# Tuning a minibinder against a BrnT family toxin

The binder covers a largely acidic surface of a BrnT family toxin from Rhodobium, formed by strand, helix and loop residues. Aspartates and glutamates surround a few hydrophobic side chains there.

Target sequence, possibly one domain of the protein: MRFLESQEFPEFEWNERKSESNLEKHGFDFDDAISVFEQPHLVDPCDFPDEERLLAIGLLEGVEIAVIYTIRNQNCRVISARRARKNERRAYHQAIRWLEGEGQDRLGTGQKPDR

Starting design, a 94-residue minibinder: EDEAQRRRYLRRFVRLLAESEEDGSFRLVLRGRRGDPDDLRRRSREFRRFFIRELFKRGADIVRVSRSPYIFFEEEGTDDVVLAITIEFRWPAQ

Modelled complex:
């Protein structure tokens, strides 16, 4: 599980019907969900036999959400999104507290953070 | 910026696309200010939903939607930011 302050992709893509279904079920669509990549978030790789899927845990307007995605031709393809589960929220906040305390992002061996 | 006029134009455009029955993609580039990215995203979402709804009304399938990241101008002194949306659609085949 990795913590990233942000991640850039050339483009984001998705199936629109799934995005609209997500809005109906959870109150946000995939266009909303990809904002997690512009903010601090956790990434956990999930191995599938024929597909590499990733899980991102981050904030959408102050609410912890989980985004399932894959990388296709360097683009982020959103597969699904939902509210984060209790253990995922706990992991996210533990990572945030770690960053606030000693920071282990892309800085050298615990030197000074990039301001 | 005239949303009503833009919507009328887009509605006519979608009607023409439906009459032609040609598959295709539509790309819209929206401009906003860096200090208000939520407004740019809101406008892009509203446009995307409107265009897709018009396509659905006329029987199109939406193959893929893509969205660029925010694209910032490198020139100093400007607060402009750009967002591009691409909608790929297909008409039912025989």
């Amino acid at each position: 599980m990795r913590f990233l302050e942000s991640q850039e992709f050339p483009e984001f893509e998705w199936n629109e019907r799934k995005s609209e279904s997500n809005l109906e079920k959870h109150g946000f669509d995939f266009d909303d969900a990809i904002s997690v990549f512009e903010q601090p978030h956790l990434v956990d790789p999930c191995d599938f036999p024929d597909e590499e899927r990733l899980l991102a845990i981050g904030l959408l307007e102050g609410v912890e959400i989980a985004v399932i995605y894959t990388i296709r031709n360097q683009n982020c393809r959103v597969i699904s999104a939902r509210r984060a589960r209790k253990n995922e929220r706990r992991a996210y906040h533990q990572a945030i507290r770690w960053l606030e305390g000693e920071g282990q992002d892309r800085l050298g061996t615990g030197q000074k953070p990039d301001r | 910026e005239d949303e009503a006029q833009r919507r009328r134009y887009l509605r006519r455009f979608v009607r023409l696309l439906a009459e032609s029955e040609e598959d295709g993609s539509f790309r819209l580039v929206l401009r906003g200010r860096r200090g208000d990215p939520d407004d740019l995203r809101r406008r892009s979402r509203e446009f995307r939903r409107f265009f897709i709804r018009e396509l659905f009304k006329r029987g199109a399938d939406i193959v893929r939607v893509s969205r660029s990241p925010y694209i910032f101008f490198e020139e100093e002194g400007t607060d402009d930011v750009v967002l591009a949306i691409t909608i790929e659609f297909r008409w039912p085949a025989q």

The binder's second strand pairs with a target strand, and its second helix lies alongside. The structures and binding effects described here, however plausible, are computed rather than measured. Each mutant is made from, and compared with, the reference: the best design so far, initially the starting one.

## S66V

Binder Ser66, on the second strand, rests against target Glu13. Is the S66V mutant predicted to bind worse than the reference?

Result: No, it is predicted to bind better, and it becomes the reference.

Val66 leans on target Glu11 instead, and binder Phe56 gains contact with target Arg17. Valine favors strand conformations, so it may steady the paired strand while covering the nonpolar stem of the glutamate.

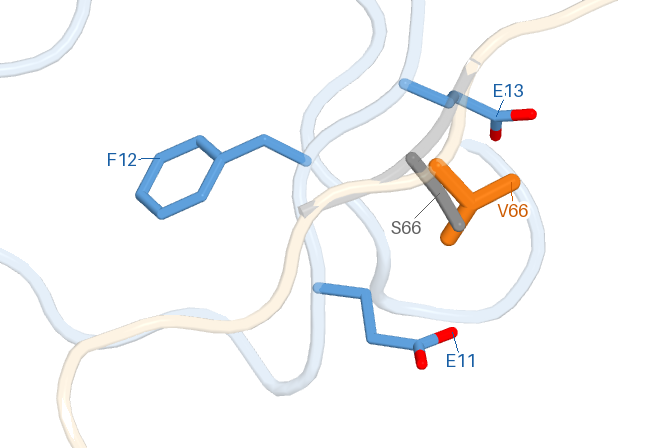
Close-up of S66V with target Glu11, Phe12 and Glu13, showing the old side chain in gray, the new one in orange and target residues in blue. Dashes in these pictures mark polar contacts in a single prediction; some don't hold up in repeat predictions, and the text doesn't count them.

## V63T

Binder Val63, on the same strand, only grazes target Asn15. How does V63T alter predicted recognition of the target?

Result: Predicted recognition is essentially unchanged, and Val63 stays.

Thr63 makes no lasting contact. Threonine has much the same branched shape as valine, and there was probably little to lose here.

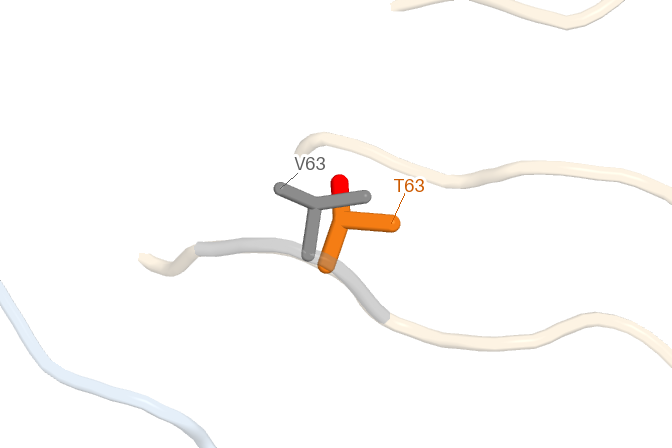
Close-up of V63T, with no target residue near enough to be drawn.

## V65R

Binder Val65 shares a backbone hydrogen bond with target Trp14 and nestles against Trp14 and Glu16. Is predicted binding diminished in the V65R mutant?

Result: Yes, it is greatly diminished.

No reliable bound arrangement emerges. Arginine might seem a good partner for Glu16, but its long, charged side chain probably fits poorly where the strands meet and could disrupt their pairing.

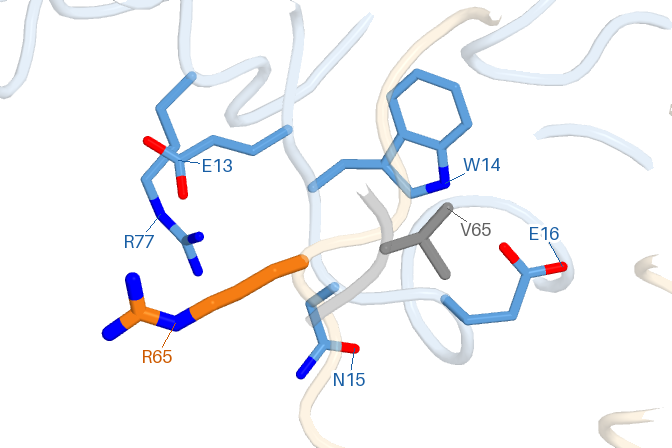
V65R laid onto the reference's pose, with target Glu13, Trp14, Asn15, Glu16 and Arg77.

## R48H

Binder Arg48, on the second helix, forms salt bridges with target Glu16 and Asp29. After R48H, is the binder expected to bind more or less avidly?

Result: Less avidly, the prediction suggests.

His48 hydrogen-bonds to Glu16, but the salt bridges are gone. Shorter and mostly uncharged, histidine seems only a partial substitute.

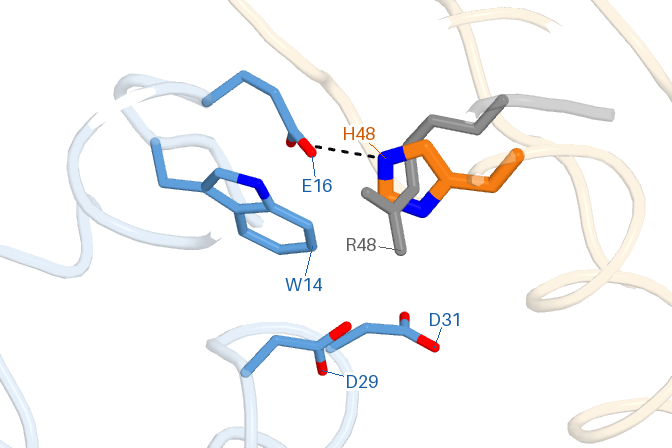
Close-up of R48H with target Trp14, Glu16, Asp29 and Asp31.

## R48Q

Glutamine now replaces binder Arg48, the link between target Glu16 and Asp29. Does R48Q make the binder stick better in the model?

Result: No, it makes predicted binding much worse.

The mutant cannot be placed on the target with confidence. Glutamine can donate hydrogen bonds, but that apparently does not make up for arginine's charge and reach.

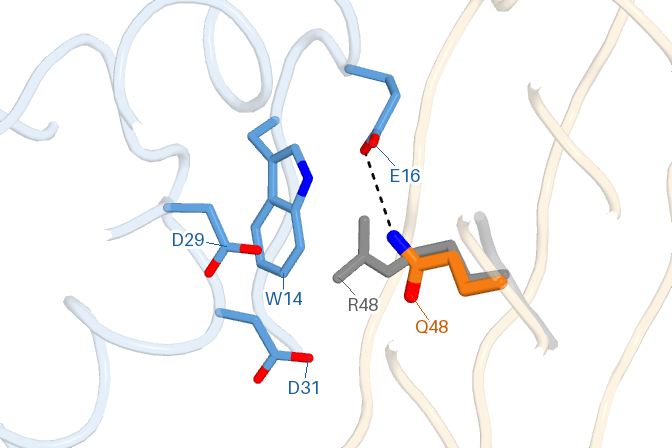
Close-up of R48Q with target Trp14, Glu16, Asp29 and Asp31.

## R67H

Binder Arg67, on the second strand, makes a backbone hydrogen bond with target Phe12, lies against Trp14 and Ile34, and forms a salt bridge with Asp31. Is the R67H mutant predicted to bind worse than the reference?

Result: Yes, far worse in the prediction.

How it would dock is left uncertain. A short histidine probably cannot both cover the hydrophobic residues and deliver a charge to Asp31.

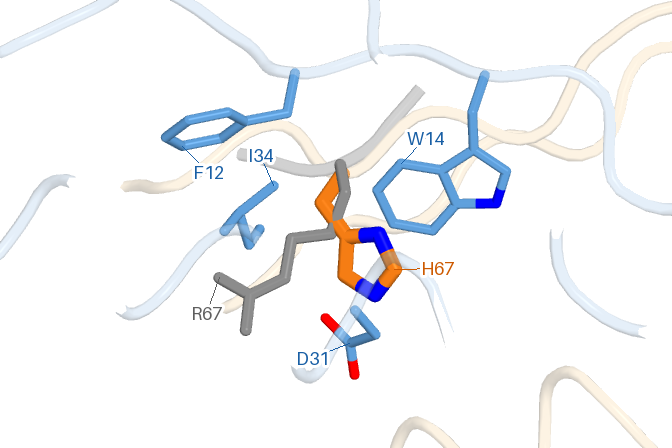
R67H laid onto the reference's pose, with target Phe12, Trp14, Asp31 and Ile34.

## R48E

This mutation reverses the charge of binder Arg48, which pairs with target Glu16 and Asp29. How does R48E alter modelled recognition?

Result: Modelled recognition worsens sharply.

No convincing complex forms. A carboxylate among the target's own carboxylates would be expected to turn attraction into repulsion.

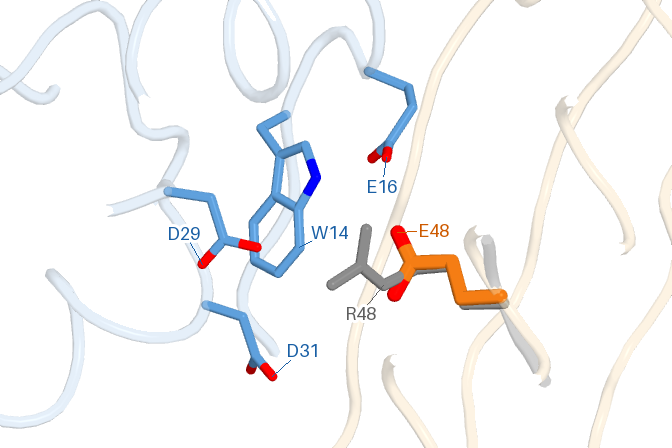
R48E laid onto the reference's pose, with target Trp14, Glu16, Asp29 and Asp31.

## R41Y

Binder Arg41, on the second helix, hydrogen-bonds to the backbone of target Asp31. Is predicted binding diminished in the R41Y mutant?

Result: Yes, it is severely diminished.

The model finds no dependable placement. Tyrosine's rigid ring may be unable to present its hydroxyl to that backbone, and it brings no positive charge to an acidic neighborhood.

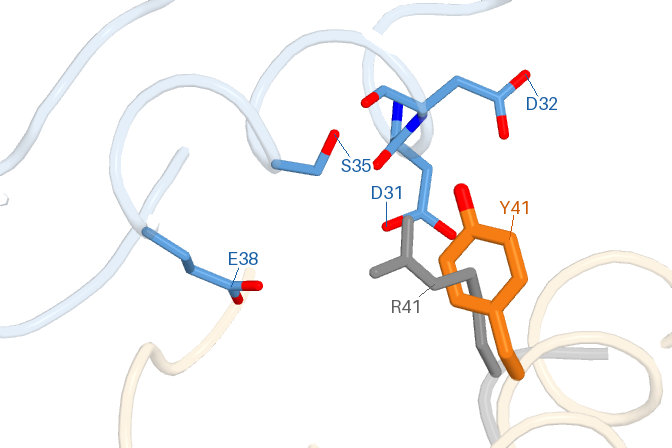
R41Y laid onto the reference's pose, with target Asp31, Asp32, Ser35 and Glu38.

## R27E

Binder Arg27, on the first strand, only brushes target Glu11 in the reference, though the two form a salt bridge in the starting design. After R27E, is the binder expected to bind more or less avidly?

Result: Much less avidly, according to the prediction.

The binding mode becomes unclear. The faint contact alone does not explain so large a loss, but repulsion from Glu11 and the wider acidic surface may.

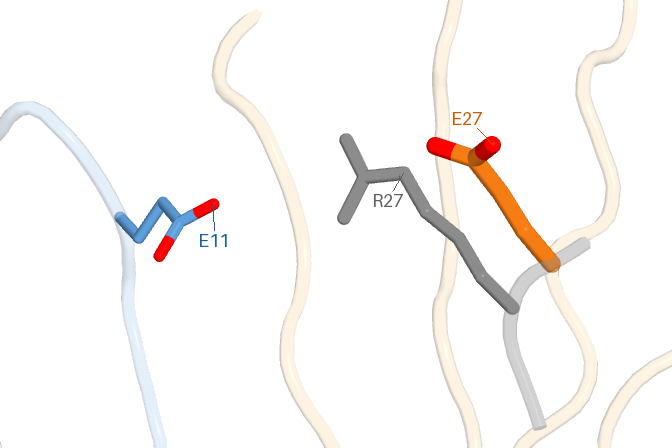
Close-up of R27E with target Glu11.

## R41I

Isoleucine takes the place of binder Arg41, which reaches the backbone of target Asp31. Is R41I predicted to make the binder stick better?

Result: No, predicted binding is far worse.

The binder no longer settles into a credible position. Isoleucine's side chain has neither a hydrogen-bond donor nor a charge, which likely leaves it little to offer here.

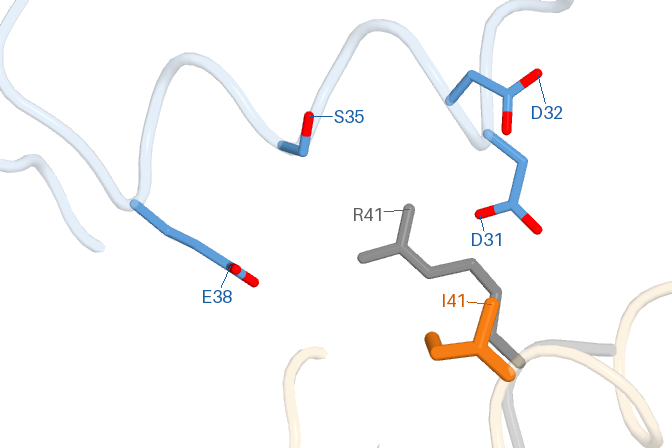
Close-up of R41I with target Asp31, Asp32, Ser35 and Glu38.

## I62R

Binder Ile62, on the second strand, has only glancing contact with target Glu16. Is the I62R mutant worse at binding than the reference in the model?

Result: Yes, its modelled binding is much worse.

No trustworthy complex is obtained, and the contacts do not say why. Isoleucine may support the binder's own fold, or arginine may crowd the neighbors already engaging Glu16.

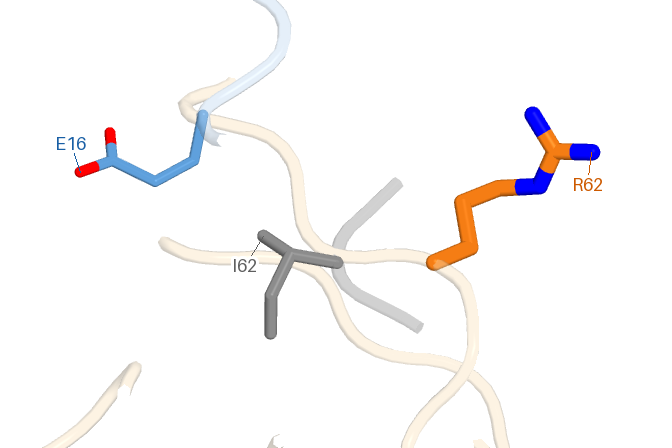
I62R laid onto the reference's pose, with target Glu16.

## R67M

Methionine replaces binder Arg67, whose side chain lies along target Trp14 and Ile34 and pairs with Asp31. How does R67M alter predicted recognition?

Result: Predicted recognition worsens greatly.

The docking is again unresolved. Methionine can mimic arginine's nonpolar stem but not its charged tip. Together with R67H, this suggests that the position needs positive charge as well as length.

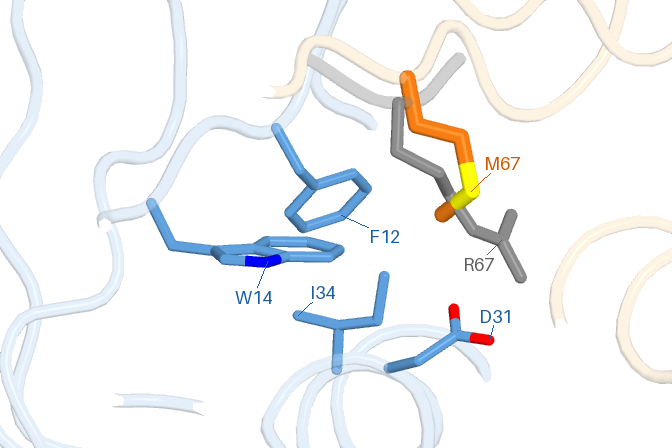
Close-up of R67M with target Phe12, Trp14, Asp31 and Ile34.

## R48V

Here valine stands in for binder Arg48, the partner of target Glu16 and Asp29. Is computed binding diminished in the R48V mutant?

Result: Yes, computed binding falls steeply.

The model cannot settle on a bound structure. Valine is short and uncharged, and its branching near the backbone may also strain the helix.

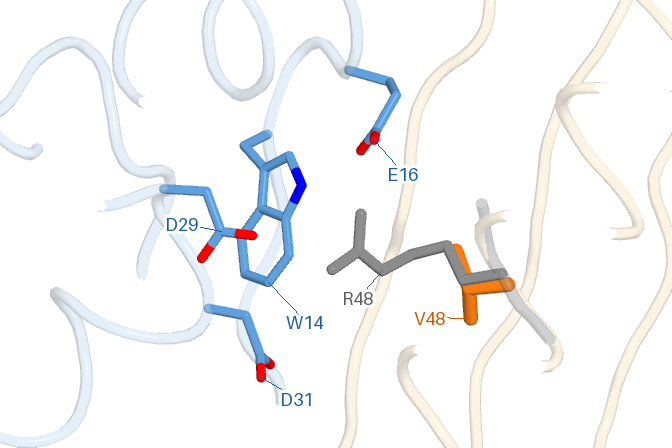
Close-up of R48V with target Trp14, Glu16, Asp29 and Asp31.

## E21W

Binder Glu21 sits in a loop and has no persistent contact with the target. After E21W, is the binder expected to bind more or less avidly?

Result: Apparently neither; predicted binding looks about the same, and Glu21 stays.

Trp21 does not engage the target either. Adding bulk and removing a negative charge seem to matter little this far from the interface.

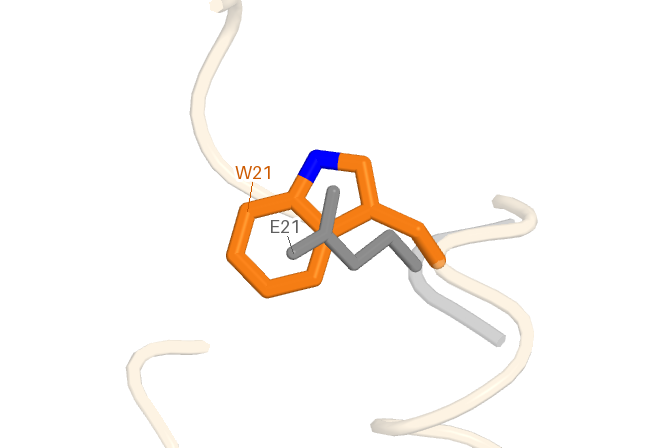
Close-up of E21W, with no target residue within drawing range.

## R41Q

Glutamine replaces binder Arg41, which donates a hydrogen bond to the backbone of target Asp31. Does R41Q make the binder stick better in the prediction?

Result: No, it makes predicted binding worse.

Gln41 keeps that bond and adds another to target Asp32, which may be why it loses less than tyrosine or isoleucine. That it still trails arginine suggests that charge matters beyond the direct contacts.

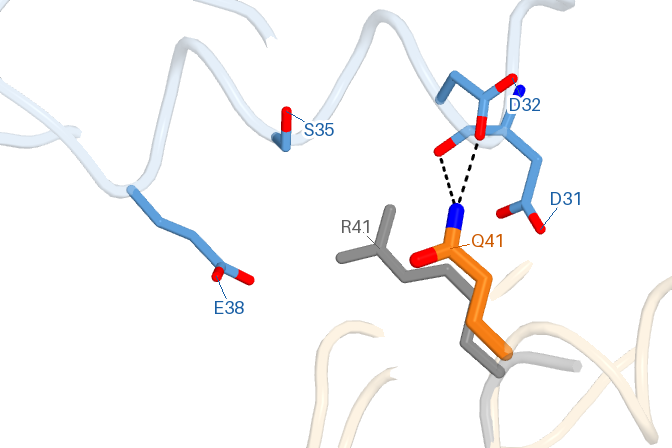
Close-up of R41Q with target Asp31, Asp32, Ser35 and Glu38.

## R48M

Methionine is substituted for binder Arg48, which bridges target Glu16 and Asp29. Is the R48M mutant predicted to bind worse than the reference?

Result: Yes, it is predicted to bind worse.

Met48 has no stable contact with the target, so the lost salt bridges probably explain the drop. Its ease in helices may soften the loss, though the contacts do not show why it fares better than glutamine.

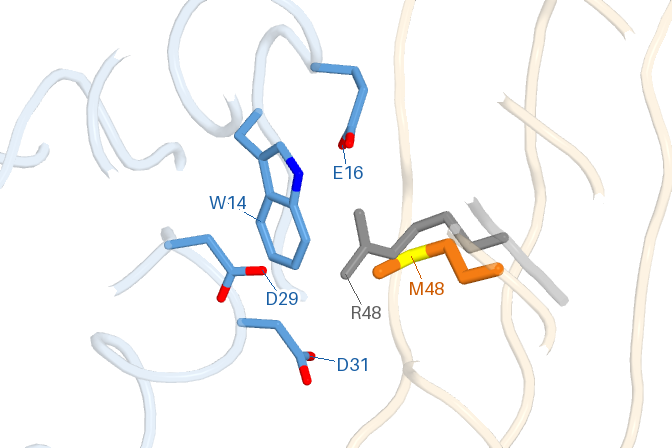
Close-up of R48M with target Trp14, Glu16, Asp29 and Asp31.

## R41F

Phenylalanine goes in for binder Arg41, the hydrogen-bond partner of target Asp31's backbone. How does R41F alter computed recognition?

Result: Computed recognition deteriorates badly.

No well-defined complex results. As with tyrosine, an uncharged ring seems a poor match for this polar, acidic spot.

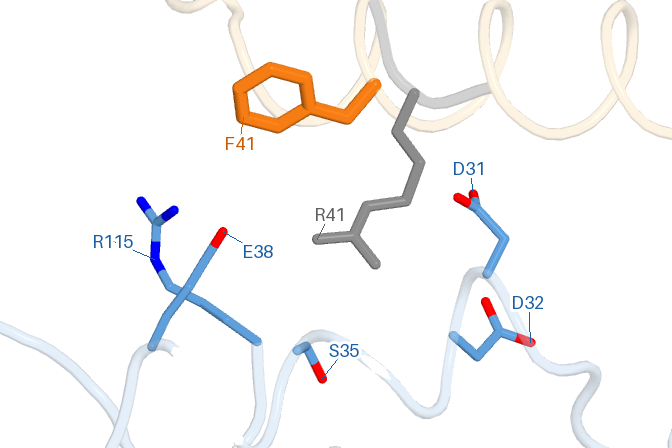
Close-up of R41F with target Asp31, Asp32, Ser35, Glu38 and Arg115.

## R48I

Isoleucine replaces binder Arg48, which is salt-bridged to target Glu16 and Asp29. Is predicted binding diminished in the R48I mutant?

Result: Yes, it is heavily diminished.

The binder's position is left in doubt. Like valine, isoleucine is branched and nonpolar. The replacements at this position differ widely, but all lack arginine's firm positive charge, the likeliest common cause of their losses.

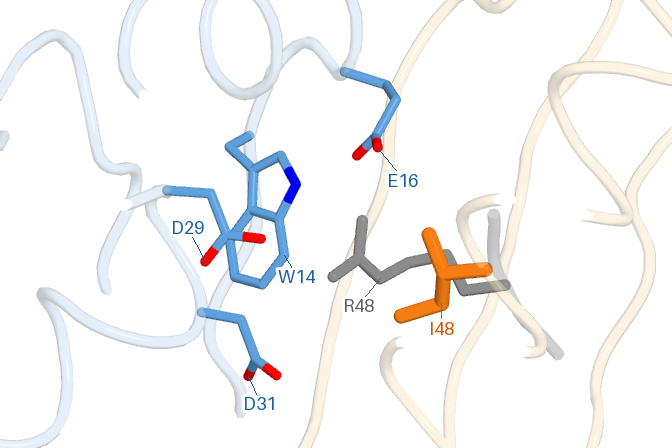
R48I laid onto the reference's pose, with target Trp14, Glu16, Asp29 and Asp31.

## F56R

Binder Phe56, on the second helix, rests against target Arg17. After F56R, is the binder expected to bind more or less avidly?

Result: Much more avidly, the prediction suggests, and this mutant becomes the reference.

Arg56 forms a salt bridge with target Glu20. It also sits near the positive Arg17, but the new pairing and the extra charge facing an acidic surface apparently outweigh any repulsion.

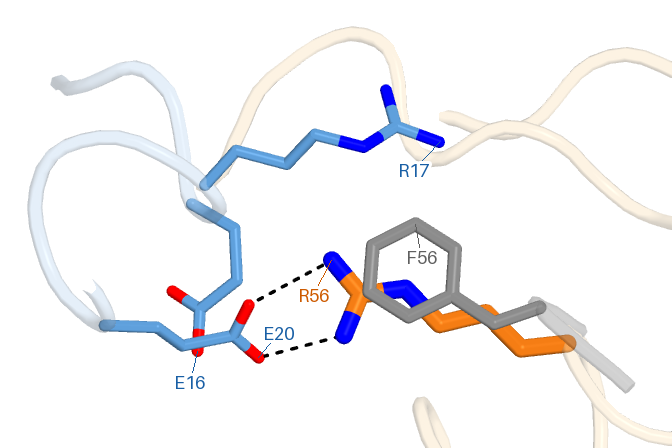
Close-up of F56R with target Glu16, Arg17 and Glu20.

## The resulting design

The best design overall carries S66V and F56R. It is predicted to bind far better than the starting design, with a confidently modelled interface.

Final sequence: EDEAQRRRYLRRFVRLLAESEEDGSFRLVLRGRRGDPDDLRRRSREFRRFFIRELRKRGADIVRVVRSPYIFFEEEGTDDVVLAITIEFRWPAQ

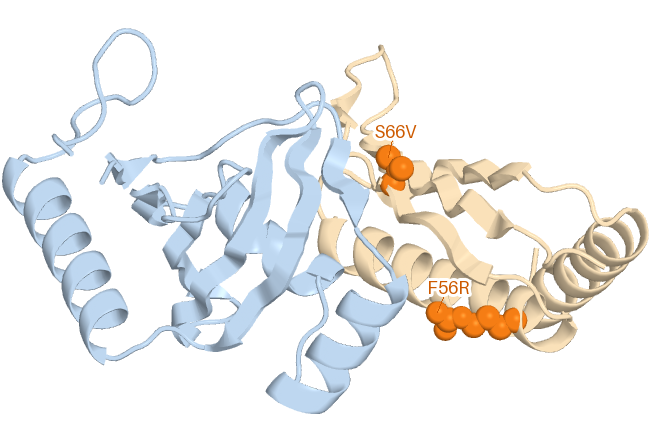
The whole final complex, with the target in pale blue, the binder in pale orange and the side chains that differ from the start as orange spheres.

## What this target wants from a binder

The predictions favor long, positive side chains aimed at the target's carboxylates. On the binder's second helix, Arg48 pairs with target Glu16 and Asp29, and Arg56 with target Glu20. Arginine also beats every replacement tried at binder position 41, although it is not among the final model's contacts.

They also favor a paired strand with well-fitted side chains. Binder Val65 and Arg67 hold the backbone of target Trp14 and Phe12, respectively. Position 65 suits a compact hydrophobic residue, position 66 does better with valine than serine, and position 67 appears to need arginine's nonpolar stem and charged tip, which reaches target Asp31.

Other binder residues contribute contacts but are untested: Arg45 and Arg49 near target Asp29, Ile52 against target Glu16, Arg64 with target Glu13, and Tyr70 against target Glu38.

The predictions argue against removing the positive charge at binder positions 41, 48 and 67, and against glutamate at 27 or 48. Arginine is not welcome everywhere, since it costs heavily in place of binder Ile62 or Val65. The changes tried at binder positions 21 and 63 make little difference to predicted binding.